Biochemist: How does a small helical binder grip a surface that mixes aromatic rings, small polar residues and arginines? The target is a DUF1801 domain-containing protein from Quadrisphaera.

Target sequence: MGTPKTRRTGFDLAPFLDALPAARREKARRLAEVFAEATGERPVLWGSIVGFGTTTTASGGRTHEWPAVGFAVRGTRLALYGLRGSQDADELLTRLGPHEGAVSCVYLKGVDDVDIGVLTELVRRGHARSAVPGPAGDPRQPSA

Starting minibinder: NPKMTKRERQINLLNTLMAMFKDAFEDYIEAVKESKNGSKEEREKLRKMRKELRYIAENIEDIEKDLKQQ

Structure prediction before any mutation:
Amino acid sequence: MGTPKTRRTGFDLAPFLDALPAARREKARRLAEVFAEATGERPVLWGSIVGFGTTTTASGGRTHEWPAVGFAVRGTRLALYGLRGSQDADELLTRLGPHEGAVSCVYLKGVDDVDIGVLTELVRRGHARSAVPGPAGDPRQPSA
Amino acid sequence: NPKMTKRERQINLLNTLMAMFKDAFEDYIEAVKESKNGSKEEREKLRKMRKELRYIAENIEDIEKDLKQQ
Repeated sequence: MGTPKTRRTGFDLAPFLDALPAARREKARRLAEVFAEATGERPVLWGSIVGFGTTTTASGGRTHEWPAVGFAVRGTRLALYGLRGSQDADELLTRLGPHEGAVSCVYLKGVDDVDIGVLTELVRRGHARSAVPGPAGDPRQPSA
Repeated sequence: NPKMTKRERQINLLNTLMAMFKDAFEDYIEAVKESKNGSKEEREKLRKMRKELRYIAENIEDIEKDLKQQ
């Protein structure tokens, strides 16, 4: 039985950013800054995904950890995960600016083309909906 | 109303996992097309990508099992 406990693959973004094509590196750095500010979390790599905060599922007698919100560089696009799934988020999304949407994710070509305030709030709400409290020993928790 | 049921949250997570899988799968296919000579570095990259796909798929399966129990 494959029982994956965690899929964190790193905590240092520098190697991840350095491996990106130069044209995508600054966009990814800026997006990571937006996510970090909106969530109060440090970035954590989950394979190809830069994640902020953790959510858990307890299914089939197993516990899985996932990024609460996050993004990945997908070719020429930035794929944003965890920002959709409620009516209020979908309504806010209409004010974001240029983007492509699928059922549960948002694709951007860049950060400069969108309303940063709206993006920040989408990230904040996504994080608030799903993030669990961090491990003991970090007194700076953004939860209420 | 922002208050989601457990089932609605699980369906939303399932949809997110499916999007992650689709995107990761497309990246994997492109990496296969770019692989030229089967070097150790190329094989290790593909192995890591397959491992990520497997992890996502296992979580999809677990959520589906939970949904059937409701």

Structural biologist: It has to cover the rings while giving polar groups partners. The binder's first helix sets M20 against target I49, W66 and Y81, and D23 and D27 near target R74. Its second helix runs past target S48, H64 and W66. All structures and binding effects here are computed estimates that only experiments could confirm.

Biochemist: In the model, does L13P/L17W tighten or loosen the complex?

Structural biologist: It loosens it greatly. In the parent, our best design so far, L13 grazes target T57 and L17 rests on target W66. The variant has no reliable placement. Proline may disrupt the first helix, or tryptophan may crowd W66.

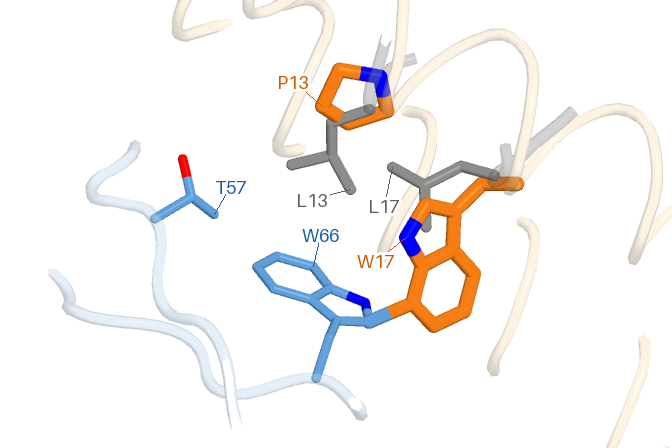
L13P/L17W near target T57 and W66, with old side chains gray, new ones orange and target residues blue. Dashes in these pictures mark polar contacts in a single prediction; the text counts only contacts that most of the models share.

Biochemist: Is M20S/E58K predicted to bind worse than the parent?

Structural biologist: Yes, worse. M20 spans target I49, W66 and Y81, whereas serine reaches only W66. Lysine at 58 touches target H64 but brings positive charge close to target R62. Lost nonpolar contact and repulsion could both contribute.

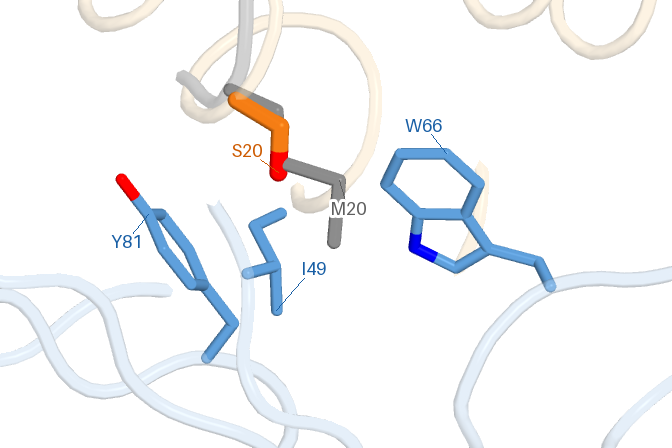
M20S with target I49, W66 and Y81.

Biochemist: Is the binder expected to bind better with E52F?

Structural biologist: No, worse. E52 hydrogen-bonds to the backbone and side chain of target S48. Phenylalanine lies against target W46 and I49 but cannot make those bonds, and the new contact apparently fails to compensate.

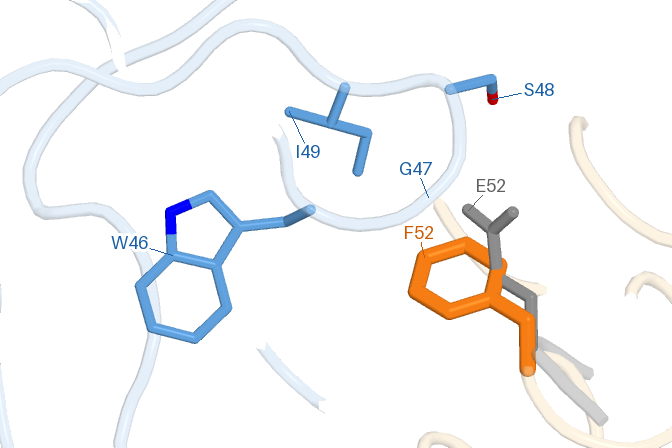
E52F with target W46, G47, S48 and I49.

Biochemist: Would L13N/E52Y count as affinity-maturing?

Structural biologist: No, predicted affinity erodes sharply. Binder N13 reaches target W66, and Y52 bonds to the backbone of target W46, but the S48 bonds are gone. Binder D23 also loses target Y107, so the damage may extend beyond the changed positions.

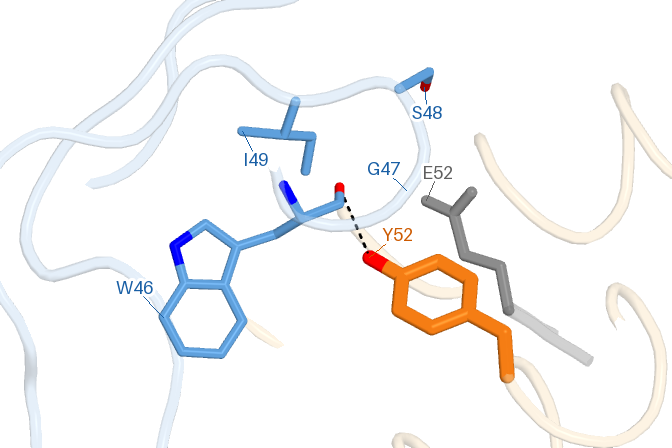
E52Y with target W46, G47, S48 and I49.

Biochemist: Does E52W/Y55F tighten or loosen the modelled complex?

Structural biologist: It loosens it substantially. Tryptophan meets target W46 and G47 without bonding to S48. Phenylalanine keeps target W66 but loses tyrosine's contacts with target P4 and R7 and its bond to the E65 backbone. The binder also shifts, making blame hard to divide.

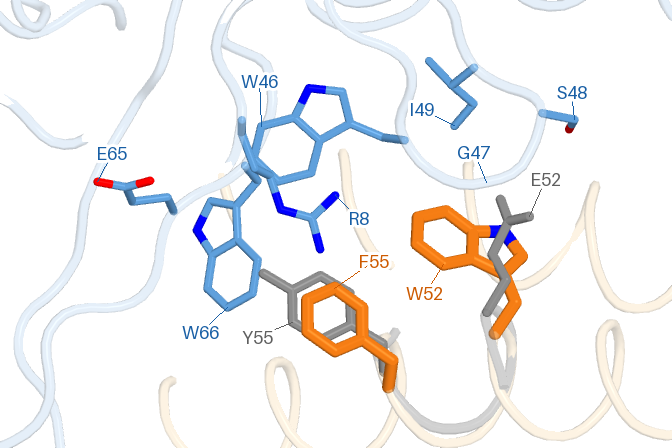
E52W/Y55F with target residues including W46, S48, E65 and W66.

Biochemist: Is T16L/E52W a worse binder than the parent in the predictions?

Structural biologist: Yes, it is worse. Leucine preserves threonine's contact with target Y81 and the backbone bond to target S104. Tryptophan touches target W46 and W66, again sacrificing the S48 bonds. That loss accompanies every aromatic tried at 52, making it the likelier cause.

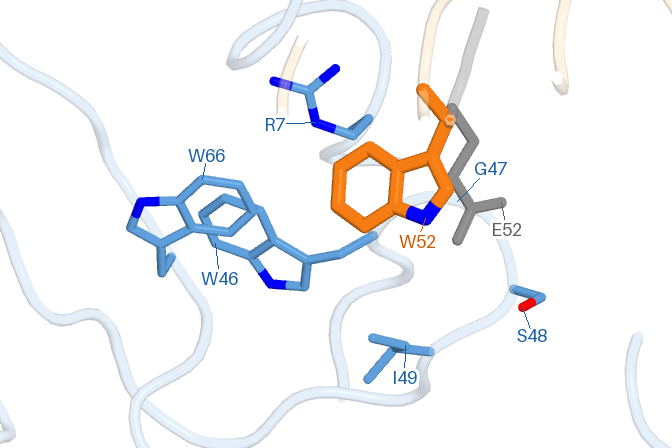
E52W with target residues including W46, S48 and W66.

Biochemist: Does L13S/I56Q improve predicted binding?

Structural biologist: No, it weakens it. Binder S13 touches target W66, but glutamine at 56 gives up isoleucine's contact with that ring. Binder E52 also loses its bonds to target S48. Perhaps a nonpolar side chain at 56 helps seat the second helix.

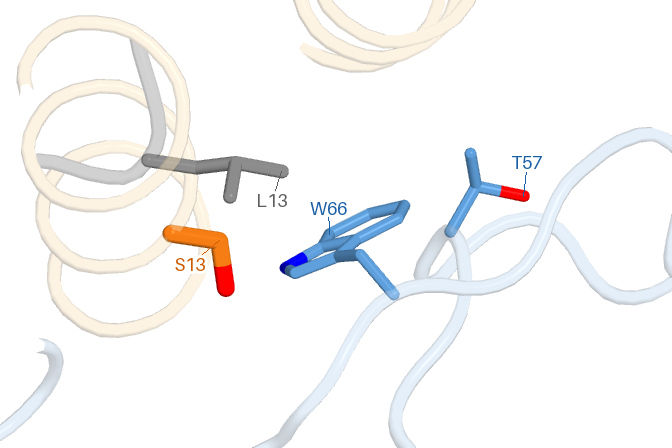
L13S with target T57 and W66.

Biochemist: Would L13Q/K48A be considered affinity-maturing?

Structural biologist: Yes, predicted affinity rises, and this becomes the parent. Glutamine brushes target T55, T56 and T57, where leucine grazed T57. Binder position 48 has no lasting target contact either way, and some contacts disappear, including binder N59's bond to target H64. Glutamine may suit the threonines and alanine may stabilize the helix, but the contacts don't explain the gain.

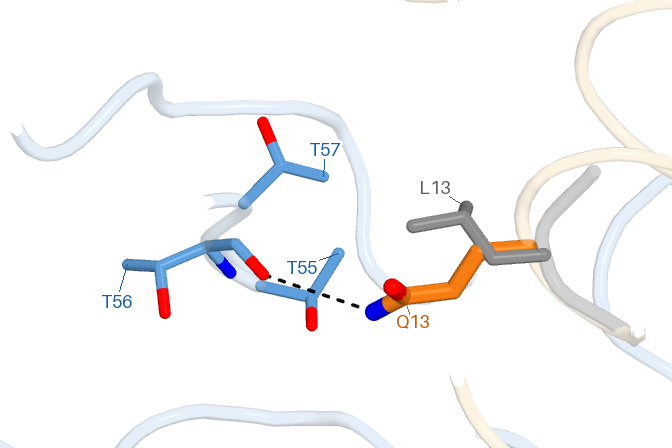
L13Q with target T55, T56 and T57.

Biochemist: What does A24E do to the modelled complex, tighten or loosen it?

Structural biologist: It loosens it markedly. Alanine only skims target R74, while glutamate forms a salt bridge with it and a hydrogen bond to target S48. However, binder E52 stops nestling against S48. Another acid near binder D23, D27 and E52 may cost more in repulsion and lost hydration than its bonds repay.

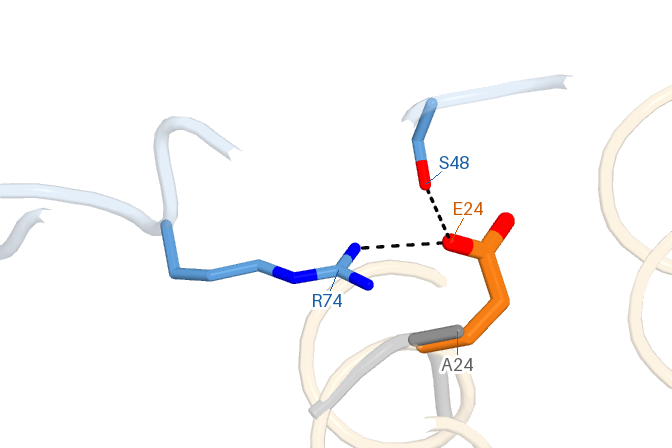
A24E with target S48 and R74.

Biochemist: Is D23K expected to bind worse than the parent?

Structural biologist: Yes, far worse. Aspartate sits against target R74 and hydrogen-bonds to target Y81 and Y107. With lysine, the model cannot place the binder dependably. Reversing the charge probably breaks that network and repels the arginine.

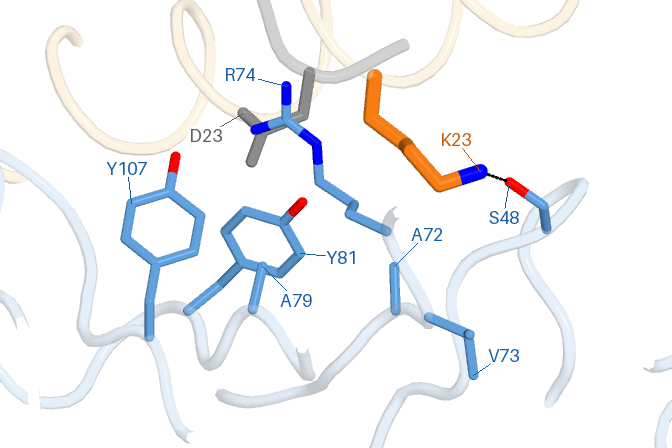
D23K with target residues including R74, Y81 and Y107.

Biochemist: Does the binder do better with N59L?

Structural biologist: Yes, it is predicted to bind better, and the change is kept. The parent's asparagine only lightly touches target T57, H64 and W66. Leucine settles against the H64 and W66 rings, plausibly burying nonpolar surface where the amide was contributing little.

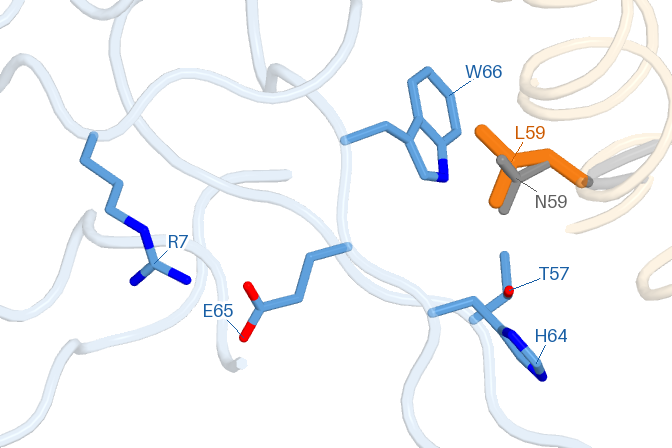
N59L with target residues including T57, H64 and W66.

Biochemist: Would A24E/K51N mature affinity?

Structural biologist: No, computed affinity falls steeply. Binder N51 just brushes target R7, where lysine had no stable partner. E24 again bonds to target S48 and R74 while binder E52 loses close contact with S48. The result with A24E alone makes glutamate the main suspect.

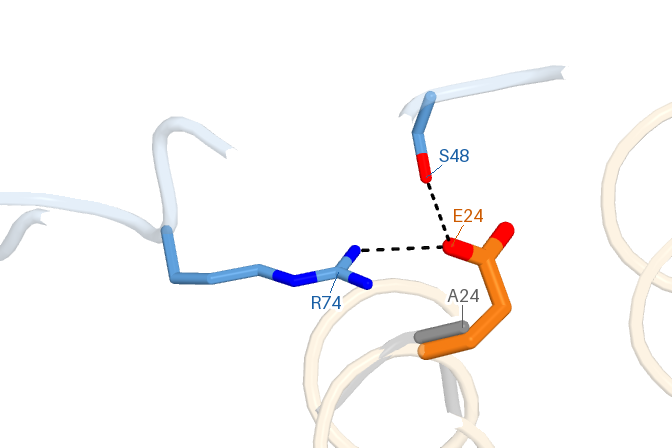
A24E with target S48 and R74.

Biochemist: Is the predicted complex tighter or looser with A19V/Q69Y?

Structural biologist: Looser. Valine touches target C105 just as alanine does, and neither residue at binder position 69 engages the target. Binder D62 even gains a salt bridge with target R62. The contacts leave this unexplained, though valine is less favorable in a helix.

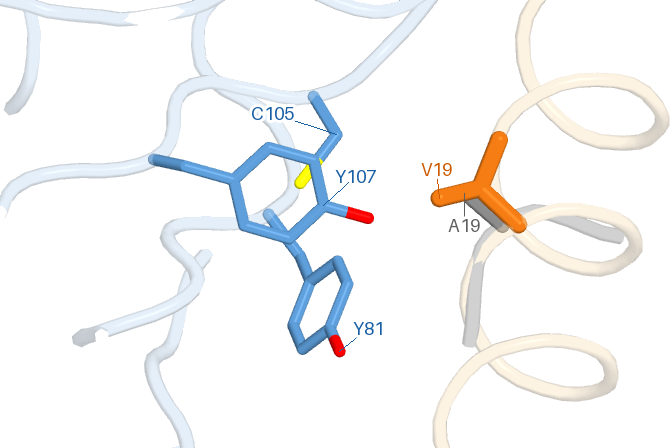
A19V with target Y81, C105 and Y107.

Biochemist: Is A19Y worse than the parent?

Structural biologist: Yes, its predicted binding is weaker. Tyrosine keeps target C105 and adds target A102, while binder T16 gains bonds to target S104. Those additions bring no benefit. Taken with the valine variant, this suggests that position 19 suits a small side chain.

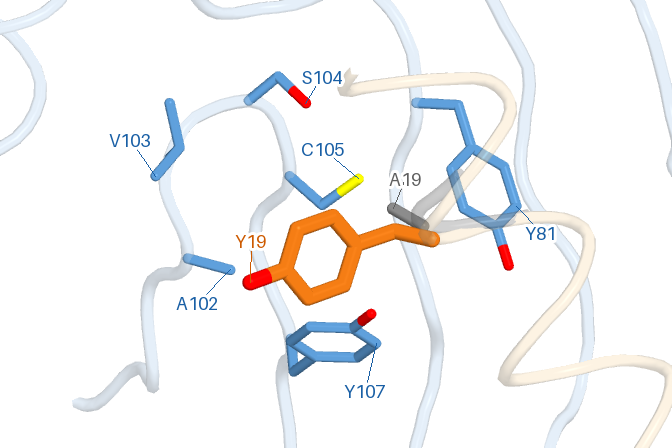
A19Y with target residues including A102, S104 and C105.

Biochemist: Is binding expected to improve with K51N/Y55K?

Structural biologist: Yes, it improves, and both changes enter the parent. Binder position 51 holds no consistent contact before or after. Lysine at 55 trades tyrosine's bond to the target E65 backbone for contact with target W46, which binder M20, I56 and L59 now also reach. Gathering around that ring may explain the gain, though neither change appears alone.

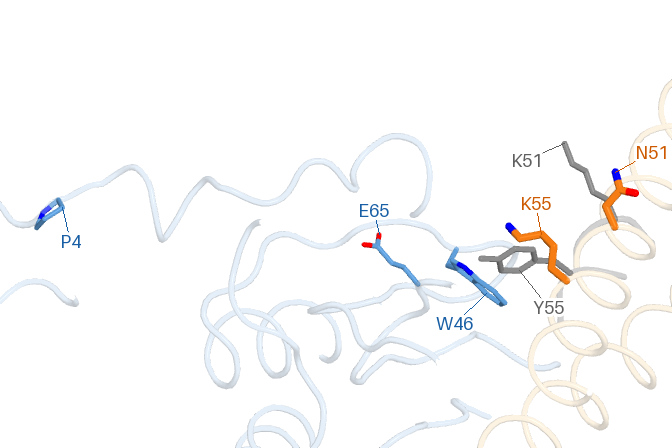
K51N/Y55K with target P4, W46 and E65.

Biochemist: Would A24E/K55H count as affinity-maturing?

Structural biologist: No, predicted affinity drops heavily. E24 again bonds to target S48 and R74, with binder E52 losing its close fit to S48. Histidine meets target R7 instead of W46, and binder M20 and I56 lose W46 too. Since A24E is so costly alone, histidine's share is uncertain.

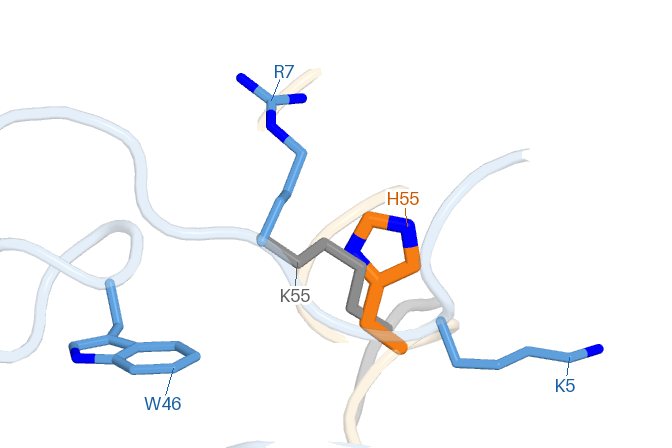
K55H with target K5, R7 and W46.

Biochemist: Which design comes out best overall?

Structural biologist: The one carrying L13Q/K48A/K51N/Y55K/N59L. It is predicted to bind far better than the starting design, with a confidently modelled interface.

Final sequence: NPKMTKRERQINQLNTLMAMFKDAFEDYIEAVKESKNGSKEEREKLRAMRNELRKIAELIEDIEKDLKQQ

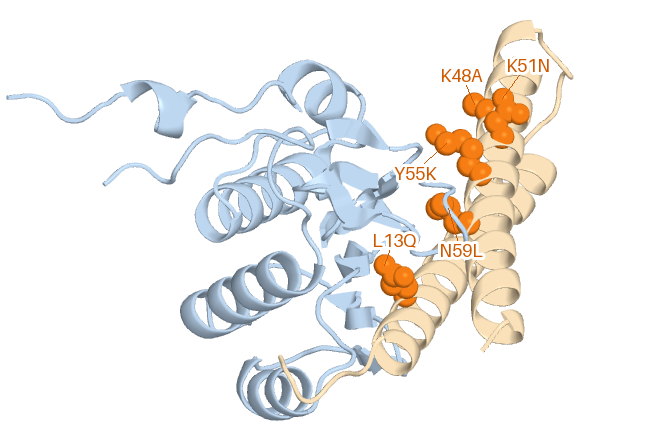
The final complex, with the target pale blue, the binder pale orange and side chains that differ from the start as orange spheres.

Biochemist: So what does this target want from a binder?

Structural biologist: The predictions favor a nonpolar center with precisely placed acids around it. Binder M20 spans target W46, I49, W66 and Y81. Binder L17 and L59 lie against W66, while I56, L59 and K55 meet W46. Leucine at 59 is the one gain traceable to a single change. Among the binder's acids, D23 bonds to target Y81 and Y107, D27 pairs with target R74, and E52 bonds to target S48.

The predictions also favor keeping alanine at binder positions 19 and 24. They disfavor lysine at 23, aromatics at 52 and an extra acid at 24, despite its salt bridge. Proline at 13, tryptophan at 17, serine at 20 and glutamine at 56 also look risky, although each appears only alongside another change.